Mutating a minibinder against a Streptomyces Knr4/Smi1-like protein

The target is a Knr4/Smi1-like domain-containing protein from Streptomyces, possibly just one domain of it. The site combines a helical stretch with neighbouring strands and loops, and carries both acidic and hydrophobic side chains.

Target sequence: MNPDLTRLSELLPAPSGPGTAPDWDAAEAQLSTVLPEDYKELINTYGGGFIDGYLLLLEPGCPNDVYDQLKINAEREEANDALWQFTEKPSELQAEGSRLVCWATTDNGEYLYWLVRPGDDPDARPLLINDESGEQWEWYDTTVTRFLSAVLSGEIRSQILWDNFPLPAHQFRPARTM

The starting binder is a helical miniprotein of 76 residues: NLKLFLIILLLAFRILRREMRRNPDPDEATEIFFYLFPIVMNLFFSSGLSEEEREVFEVMFRIWYREFLRLLRRRQ

Predicted complex (target, then binder):
Amino acid sequence: MNPDLTRLSELLPAPSGPGTAPDWDAAEAQLSTVLPEDYKELINTYGGGFIDGYLLLLEPGCPNDVYDQLKINAEREEANDALWQFTEKPSELQAEGSRLVCWATTDNGEYLYWLVRPGDDPDARPLLINDESGEQWEWYDTTVTRFLSAVLSGEIRSQILWDNFPLPAHQFRPARTM
Amino acid sequence: NLKLFLIILLLAFRILRREMRRNPDPDEATEIFFYLFPIVMNLFFSSGLSEEEREVFEVMFRIWYREFLRLLRRRQ
């Protein structure tokens, strides 16, 4: 068992009863990349859903389209391509073949990504957070499960994410119940 | 002032996303969209954006409008 996922489940109780796991092969084919194993474990445990009334954890192929990683990621790629016509990419994205894959959004228009590079180790990808205006980027050298447990415990405090997140008592609302 | 108009559009979208999650009434979500849309369009047409800037705005608006349609369909 992933120890960061175990720690996360102590902070944020997982929903009872297993949901249908995503078709990971189809998701990876559509995203044109292997996805990190900790993210697959996270989604297999929780599904996509709403953390503390703020953060939207995306699930590839989620029946609730608001949480569908595949549709959201495609739209984020189009949005960023348009914005970069008049703003400068962060230097981390300027290397050839670099791209972003979105794994979460927020209620306030923040976006959370992996930085994906050709030939990388999917389990060692850094996380990037971008504010809604496209001007601010934060970089985290950590996994999704470690990031989530650290944010919910207060170990990490983002300057981009809303300062009232996380809540004192954490809640997960599965996308399938919405 | 493309940046300003994108910020305004993002704020409108934030309001819509929050309302759709808090209140699953599709008629209310539709009313919020119809309230915000003319405000955004009036600012767009009054802005003096270049053709290139207008194309970026249209892409961003189209993406956010698709998000609204998904939220509306899923509240049933």

All structures and outcomes here come from computation, and none from experiment. Each mutant is compared with the parent sequence, the best design up to that point. The starting binder has no reliably modelled position on the target, so its contacts are unknown.

Mutant 1. What happens when the binder's first helix takes Leu10 to Ile and Arg14 to Ser, branching one side chain differently and removing a charge? Result: Predicted affinity is about the same, and the parent sequence stays. The binder still has no dependable placement.

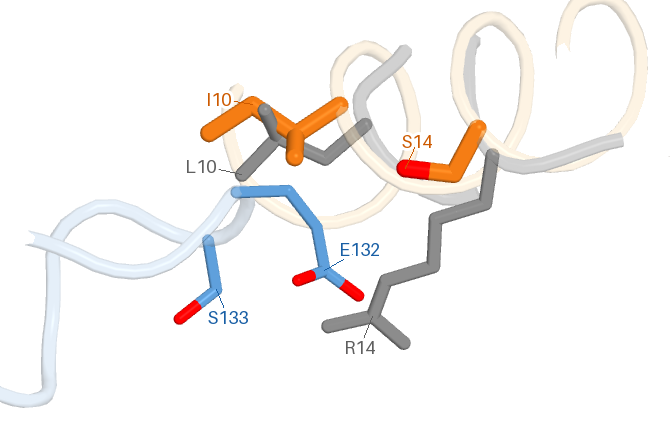
Leu10 to Ile and Arg14 to Ser near target Glu132 and Ser133, with the old binder laid onto the new pose, old side chains gray, new ones orange and target residues blue. The close-ups each come from a single predicted structure, whose polar contacts are dashed; a bond that most other predictions lack is treated as absent in the text.

Mutant 2. What if Leu10 to Ile is paired with Lys3 to Leu, making the start of that helix more hydrophobic? Result: The pair is predicted to be harmless but no help, and is not kept. The binder's position remains uncertain.

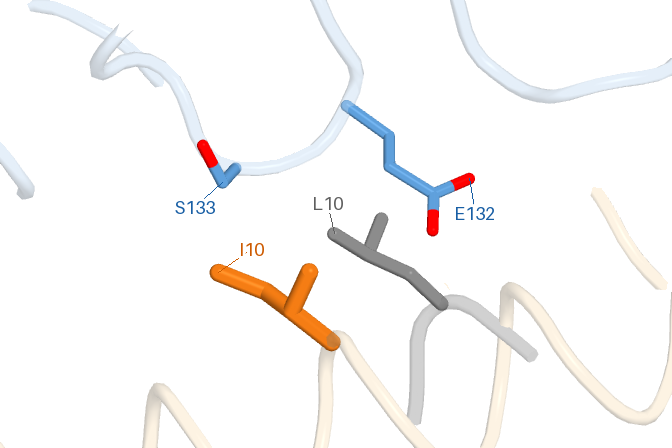
Leu10 to Ile, with target Glu132 and Ser133.

Mutant 3. In the binder's third helix, Arg66 to Lys keeps a positive charge, while Arg70 to His largely gives one up. How does this fare? Result: It is expected to reduce affinity and is dropped. With no trustworthy pose, contacts cannot explain why.

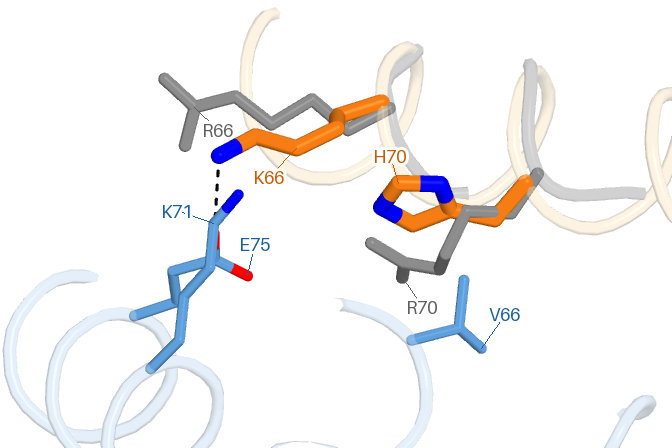
Arg66 to Lys and Arg70 to His, the old binder laid onto the new pose, with target Val66, Lys71 and Glu75.

Mutant 4. What comes of Leu6 to Asn and Arg14 to Phe, which put a polar amide and an aromatic ring into the first helix? Result: Predicted affinity is lower, so the parent sequence stands. Again, no reliable interface offers a reason.

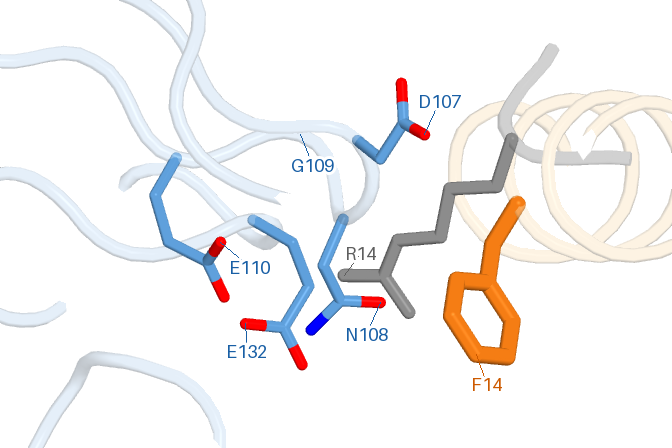
Arg14 to Phe, with target Asp107, Asn108, Gly109, Glu110 and Glu132.

Mutant 5. Leu2 to Arg adds a charge at the start of the first helix, and Arg17 to His mostly removes one further along. Does moving the charge matter? Result: The mutations are predicted to be harmful and are discarded. The pose is too uncertain to suggest a cause.

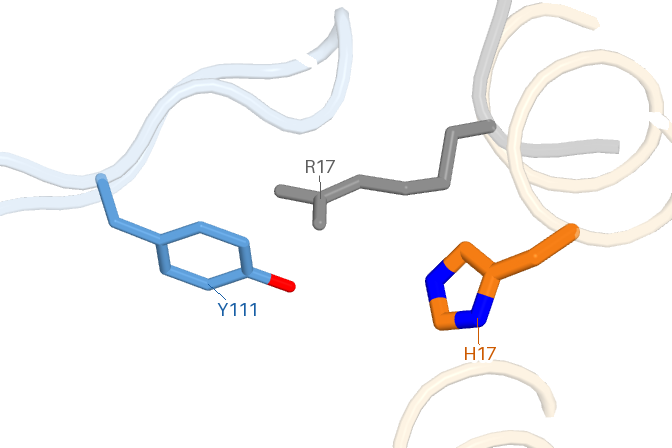
Arg17 to His, the old binder laid onto the new pose, with target Tyr111.

Mutant 6. How about Leu6 to Thr, a smaller polar residue in the first helix, with Arg70 to Leu, a hydrophobic one in the third? Result: This is expected to reduce affinity and is set aside, still without a credible pose to interpret.

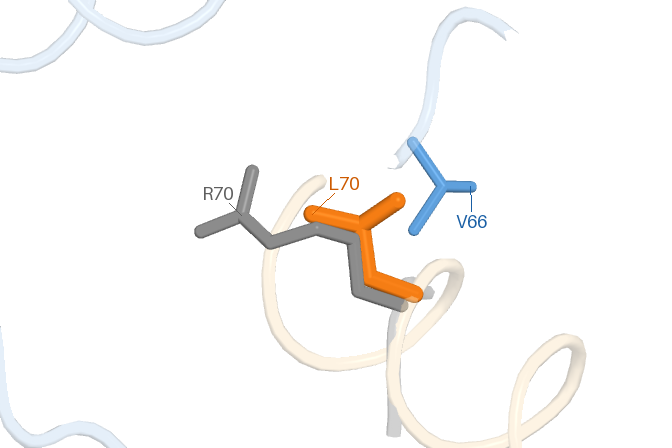
Arg70 to Leu, the old binder laid onto the new pose, with target Val66.

Mutant 7. Leu10 to Phe enlarges a side chain in the first helix, and Arg74 to Leu removes a charge near the end of the third. What follows? Result: Predicted affinity is much higher, and this becomes the parent sequence. The binder now has a defined pose. Phe10 lies against target Glu132 and Ser133, while Leu74 nestles against target Phe50, Leu56 and Met178. That hydrophobic patch probably suits leucine better than arginine, though the gain belongs to the pair.

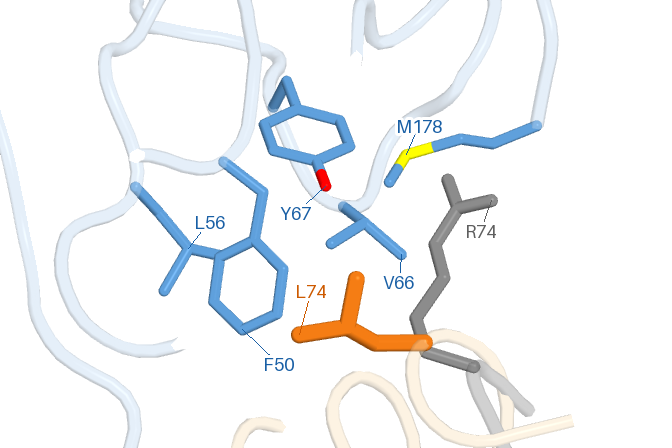
Arg74 to Leu, the old binder laid onto the new pose, with target Phe50, Leu56, Val66, Tyr67 and Met178.

Mutant 8. In the third helix, Met60 rests on target Ala79 and Leu83, and Ile63 on target Glu78 and Ala79. What do Met60 to His and Ile63 to Val do? Result: They are predicted to be harmful and are not kept. His60 hydrogen-bonds to the backbone of target Ala79 but loses Leu83, and Val63 touches target Glu75 instead. Binder Trp64 also stops packing on target Glu132. Polar or shorter side chains probably cover the target helix less well.

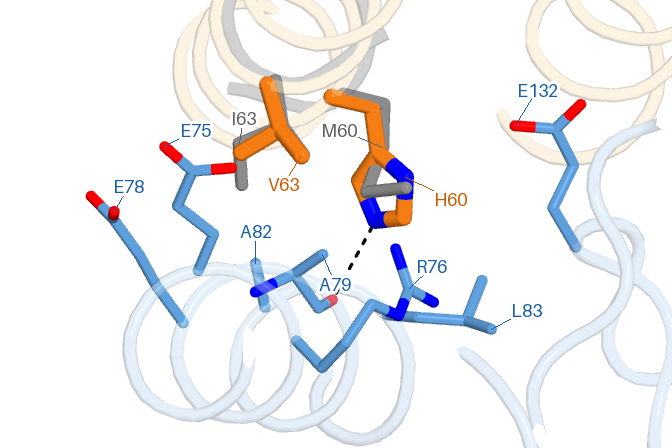
Met60 to His and Ile63 to Val, with target Glu75, Glu78, Ala79, Ala82 and Leu83.

Mutant 9. Binder Lys3 forms a salt bridge with target Glu135, and binder Leu71 touches target Asp107. What is the effect of Lys3 to Arg and Leu71 to Lys? Result: Predicted affinity is lower, and the parent sequence remains. Arg3 keeps the salt bridge, and Lys71 lies against Asp107 without forming one. The contacts explain little, though an unpaired charge at 71 may be costly.

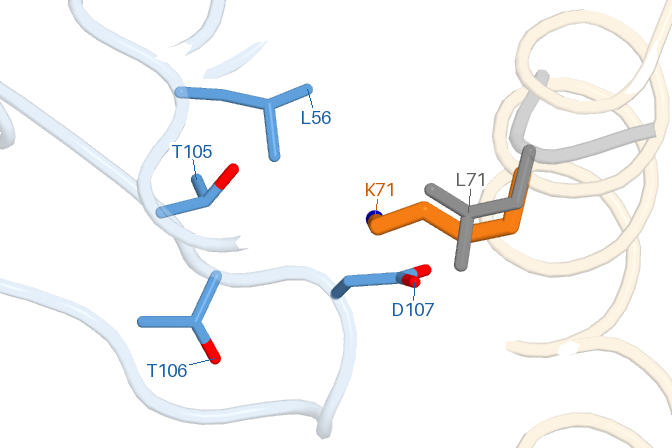
Leu71 to Lys, with target Leu56, Thr105, Thr106 and Asp107.

Mutant 10. Arg18, in the first helix, hydrogen-bonds to target Asn108, while Glu52, in the third, only grazes target Phe86. How do Arg18 to Leu and Glu52 to His compare? Result: Affinity is predicted to be about unchanged, and neither is kept. Leu18 merely brushes Asn108, His52 gains a hydrogen bond to target Gln85, and binder Val59 leaves target Ala82. The gains and losses may cancel.

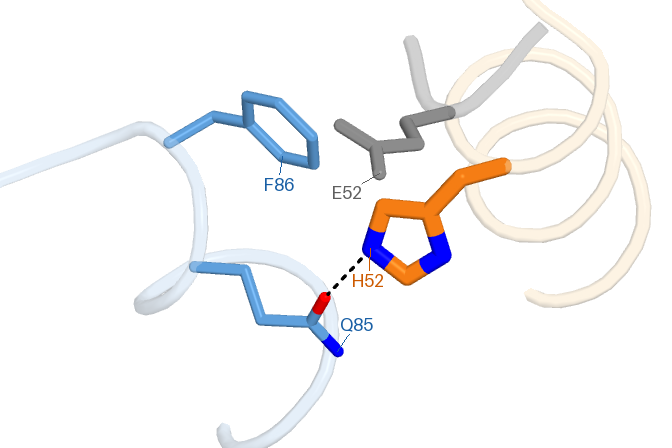
Glu52 to His, with target Gln85 and Phe86.

Mutant 11. Binder Phe10 covers target Glu132 and Ser133. Binder Arg70 touches target Val66 and forms a salt bridge with Glu75, close to the like charge of target Lys71. What about Phe10 to Leu and Arg70 to Lys? Result: The pair is expected to reduce affinity greatly and is dropped. Leu10 keeps the same partners, and Lys70 retains the salt bridge and adds contact with target Ile72. However, binder Glu67 loses its links to target Arg76 and Tyr111. That indirect loss may be the cause, and either mutation could produce it.

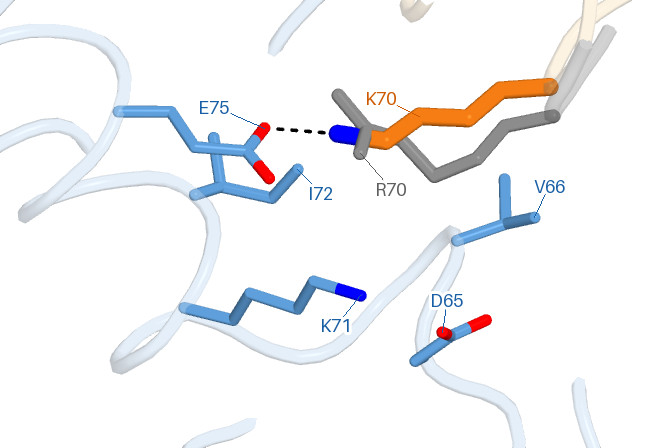
Arg70 to Lys, with target Asp65, Val66, Lys71, Ile72 and Glu75.

Mutant 12. Binder Arg14 forms a salt bridge with target Glu110 and a hydrogen bond to the Asn108 backbone. Binder Arg21 pairs with target Asp107 and leans on Trp162. What do Arg14 to Asn and Arg21 to Asp bring? Result: Predicted affinity is far lower, so the parent sequence stays. Asn14 only skims target Glu132, and Asp21 has no lasting partner. This acidic region probably needs long, positive side chains and may repel aspartate.

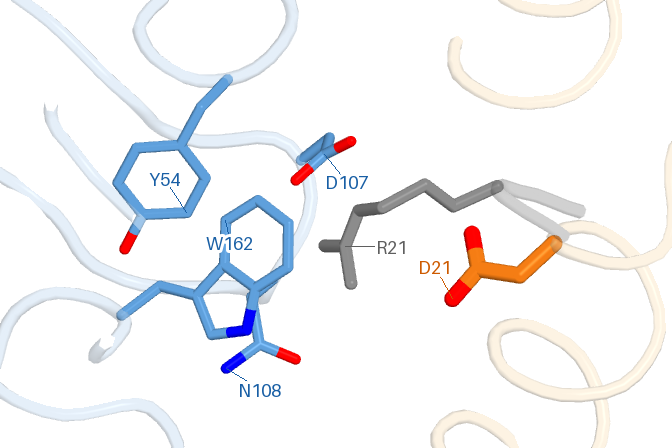
Arg21 to Asp, with target Tyr54, Asp107, Asn108 and Trp162.

Mutant 13. Binder Arg14 reaches target Asn108 and Glu110, and binder Arg70 reaches target Val66 and Glu75. What if Arg14 to His accompanies Arg70 to Lys? Result: This is predicted to be very harmful and is discarded. His14 hydrogen-bonds to target Glu132 but gives up the arginine's partners, while Lys70 again holds Glu75. Binder Trp64 and Glu67 lose their packing on target Glu132 and Tyr111, respectively. Losing the Glu110 salt bridge plausibly matters, but Lys70, shared with mutant 11, is also suspect.

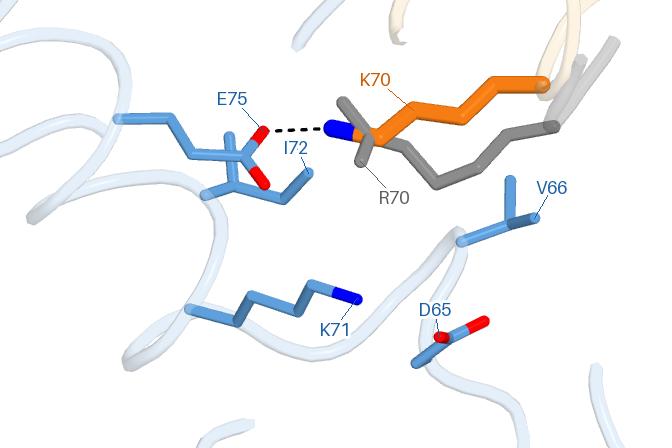
Arg70 to Lys, with target Asp65, Val66, Lys71, Ile72 and Glu75.

Mutant 14. Met20, in the first helix, has no persistent target contact, and binder Glu52 just grazes target Phe86. What results from Met20 to Ile and Glu52 to Gln? Result: They are expected to enhance affinity, and both enter the parent sequence. Ile20 also stays clear of the target, while Gln52 hydrogen-bonds to target Gln85 and packs against Phe86. Elsewhere, binder Leu71 reaches target Leu56, and binder Arg75 bonds to the backbone of target Gly53. A neutral amide may suit the aromatic ring better than a charge does, though Ile20 could contribute indirectly.

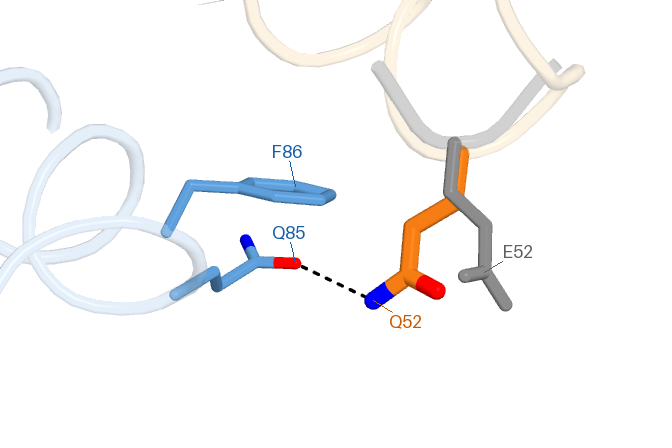
Glu52 to Gln, with target Gln85 and Phe86.

Mutant 15. Binder Ile15 makes no regular target contact, and binder Leu71 sits against target Leu56 and Asp107. How do the aromatic replacements Ile15 to Tyr and Leu71 to Phe fare? Result: Predicted affinity is lower, and neither is carried forward. Tyr15 finds no partner, and Phe71 keeps Asp107 but loses Leu56. Binder Arg21 gains hydrogen bonds, while binder Arg17, Ile63 and Arg75 lose some packing. The ring may fit poorly at 71 and shift the interface.

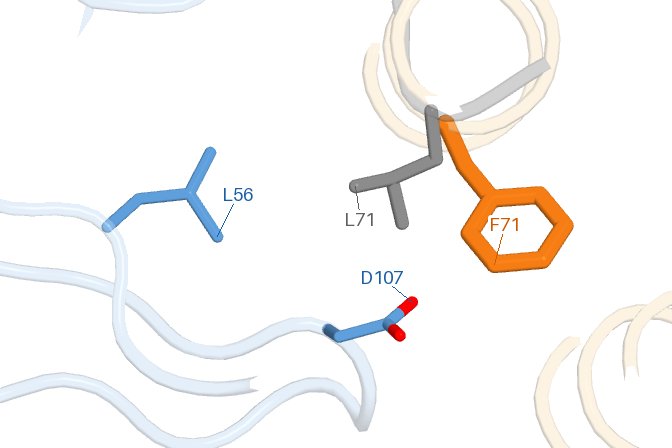
Leu71 to Phe, with target Leu56 and Asp107.

Mutant 16. Ser46, in the second helix, has no stable target contact. Binder Glu67 forms a salt bridge with target Arg76 and both hydrogen-bonds to and packs on Tyr111, although the like charges of target Glu75 and Glu132 are close. What happens with Ser46 to Ala and Glu67 to Ser? Result: The pair is expected to reduce affinity sharply and is dropped. Ala46 remains out of contact, and Ser67 scarcely reaches target Tyr111 and Glu132. The glutamate's bonds probably outweigh the nearby repulsion.

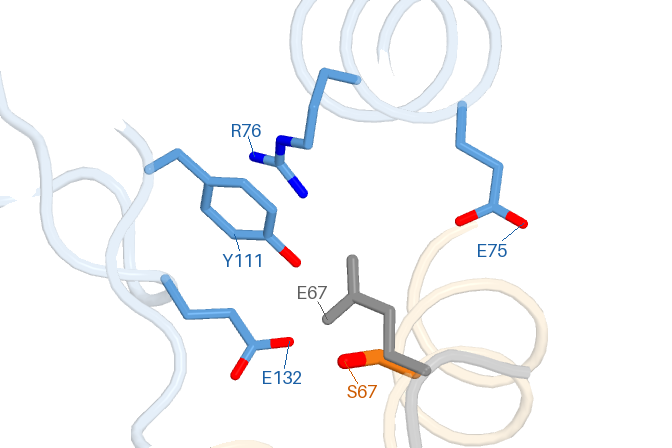
Glu67 to Ser, with target Glu75, Arg76, Tyr111 and Glu132.

The best design overall is mutant 14, carrying Leu10 to Phe, Met20 to Ile, Glu52 to Gln and Arg74 to Leu. Its modelled interface is confident, and its predicted affinity is far higher than that of the starting binder.

Final sequence: NLKLFLIILFLAFRILRREIRRNPDPDEATEIFFYLFPIVMNLFFSSGLSEQEREVFEVMFRIWYREFLRLLRLRQ

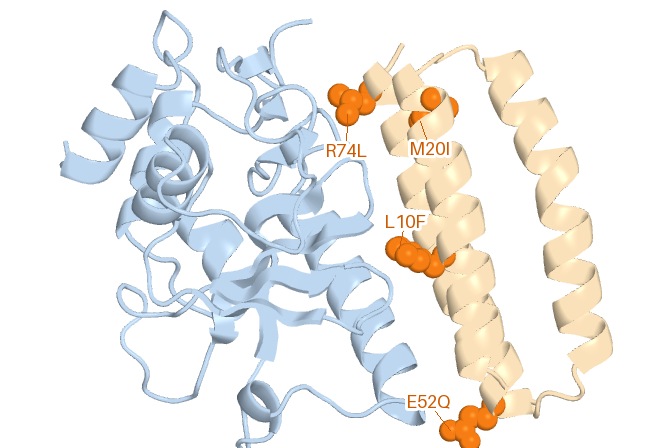
The final complex, with the target pale blue, the binder pale orange and the side chains that differ from the start as orange spheres.

What does this target want? Since the mutations come in pairs, preferences at single positions are inferences. Along the binder's third helix, the predictions favor hydrophobic Val56, Val59, Met60 and Ile63 against the target helix from Glu75 to Phe86, with neutral Gln52 beside target Gln85 and Phe86. They also favor leucines at binder positions 71 and 74 near target Leu56 and Phe50, and Phe10 over target Glu132 and Ser133.

Around this packing, the predictions favor long, positive side chains facing the target's acids: binder Arg14 with Glu110, Arg21 with Asp107 and Arg70 with Glu75. Among them belongs an acid, binder Glu67, reaching target Arg76 and Tyr111. They argue against shortening Glu67, removing the positive charges at 14 and 21, making the 60 and 63 pair smaller or more polar, putting lysine or phenylalanine at 71, and assuming that lysine can stand in for Arg70.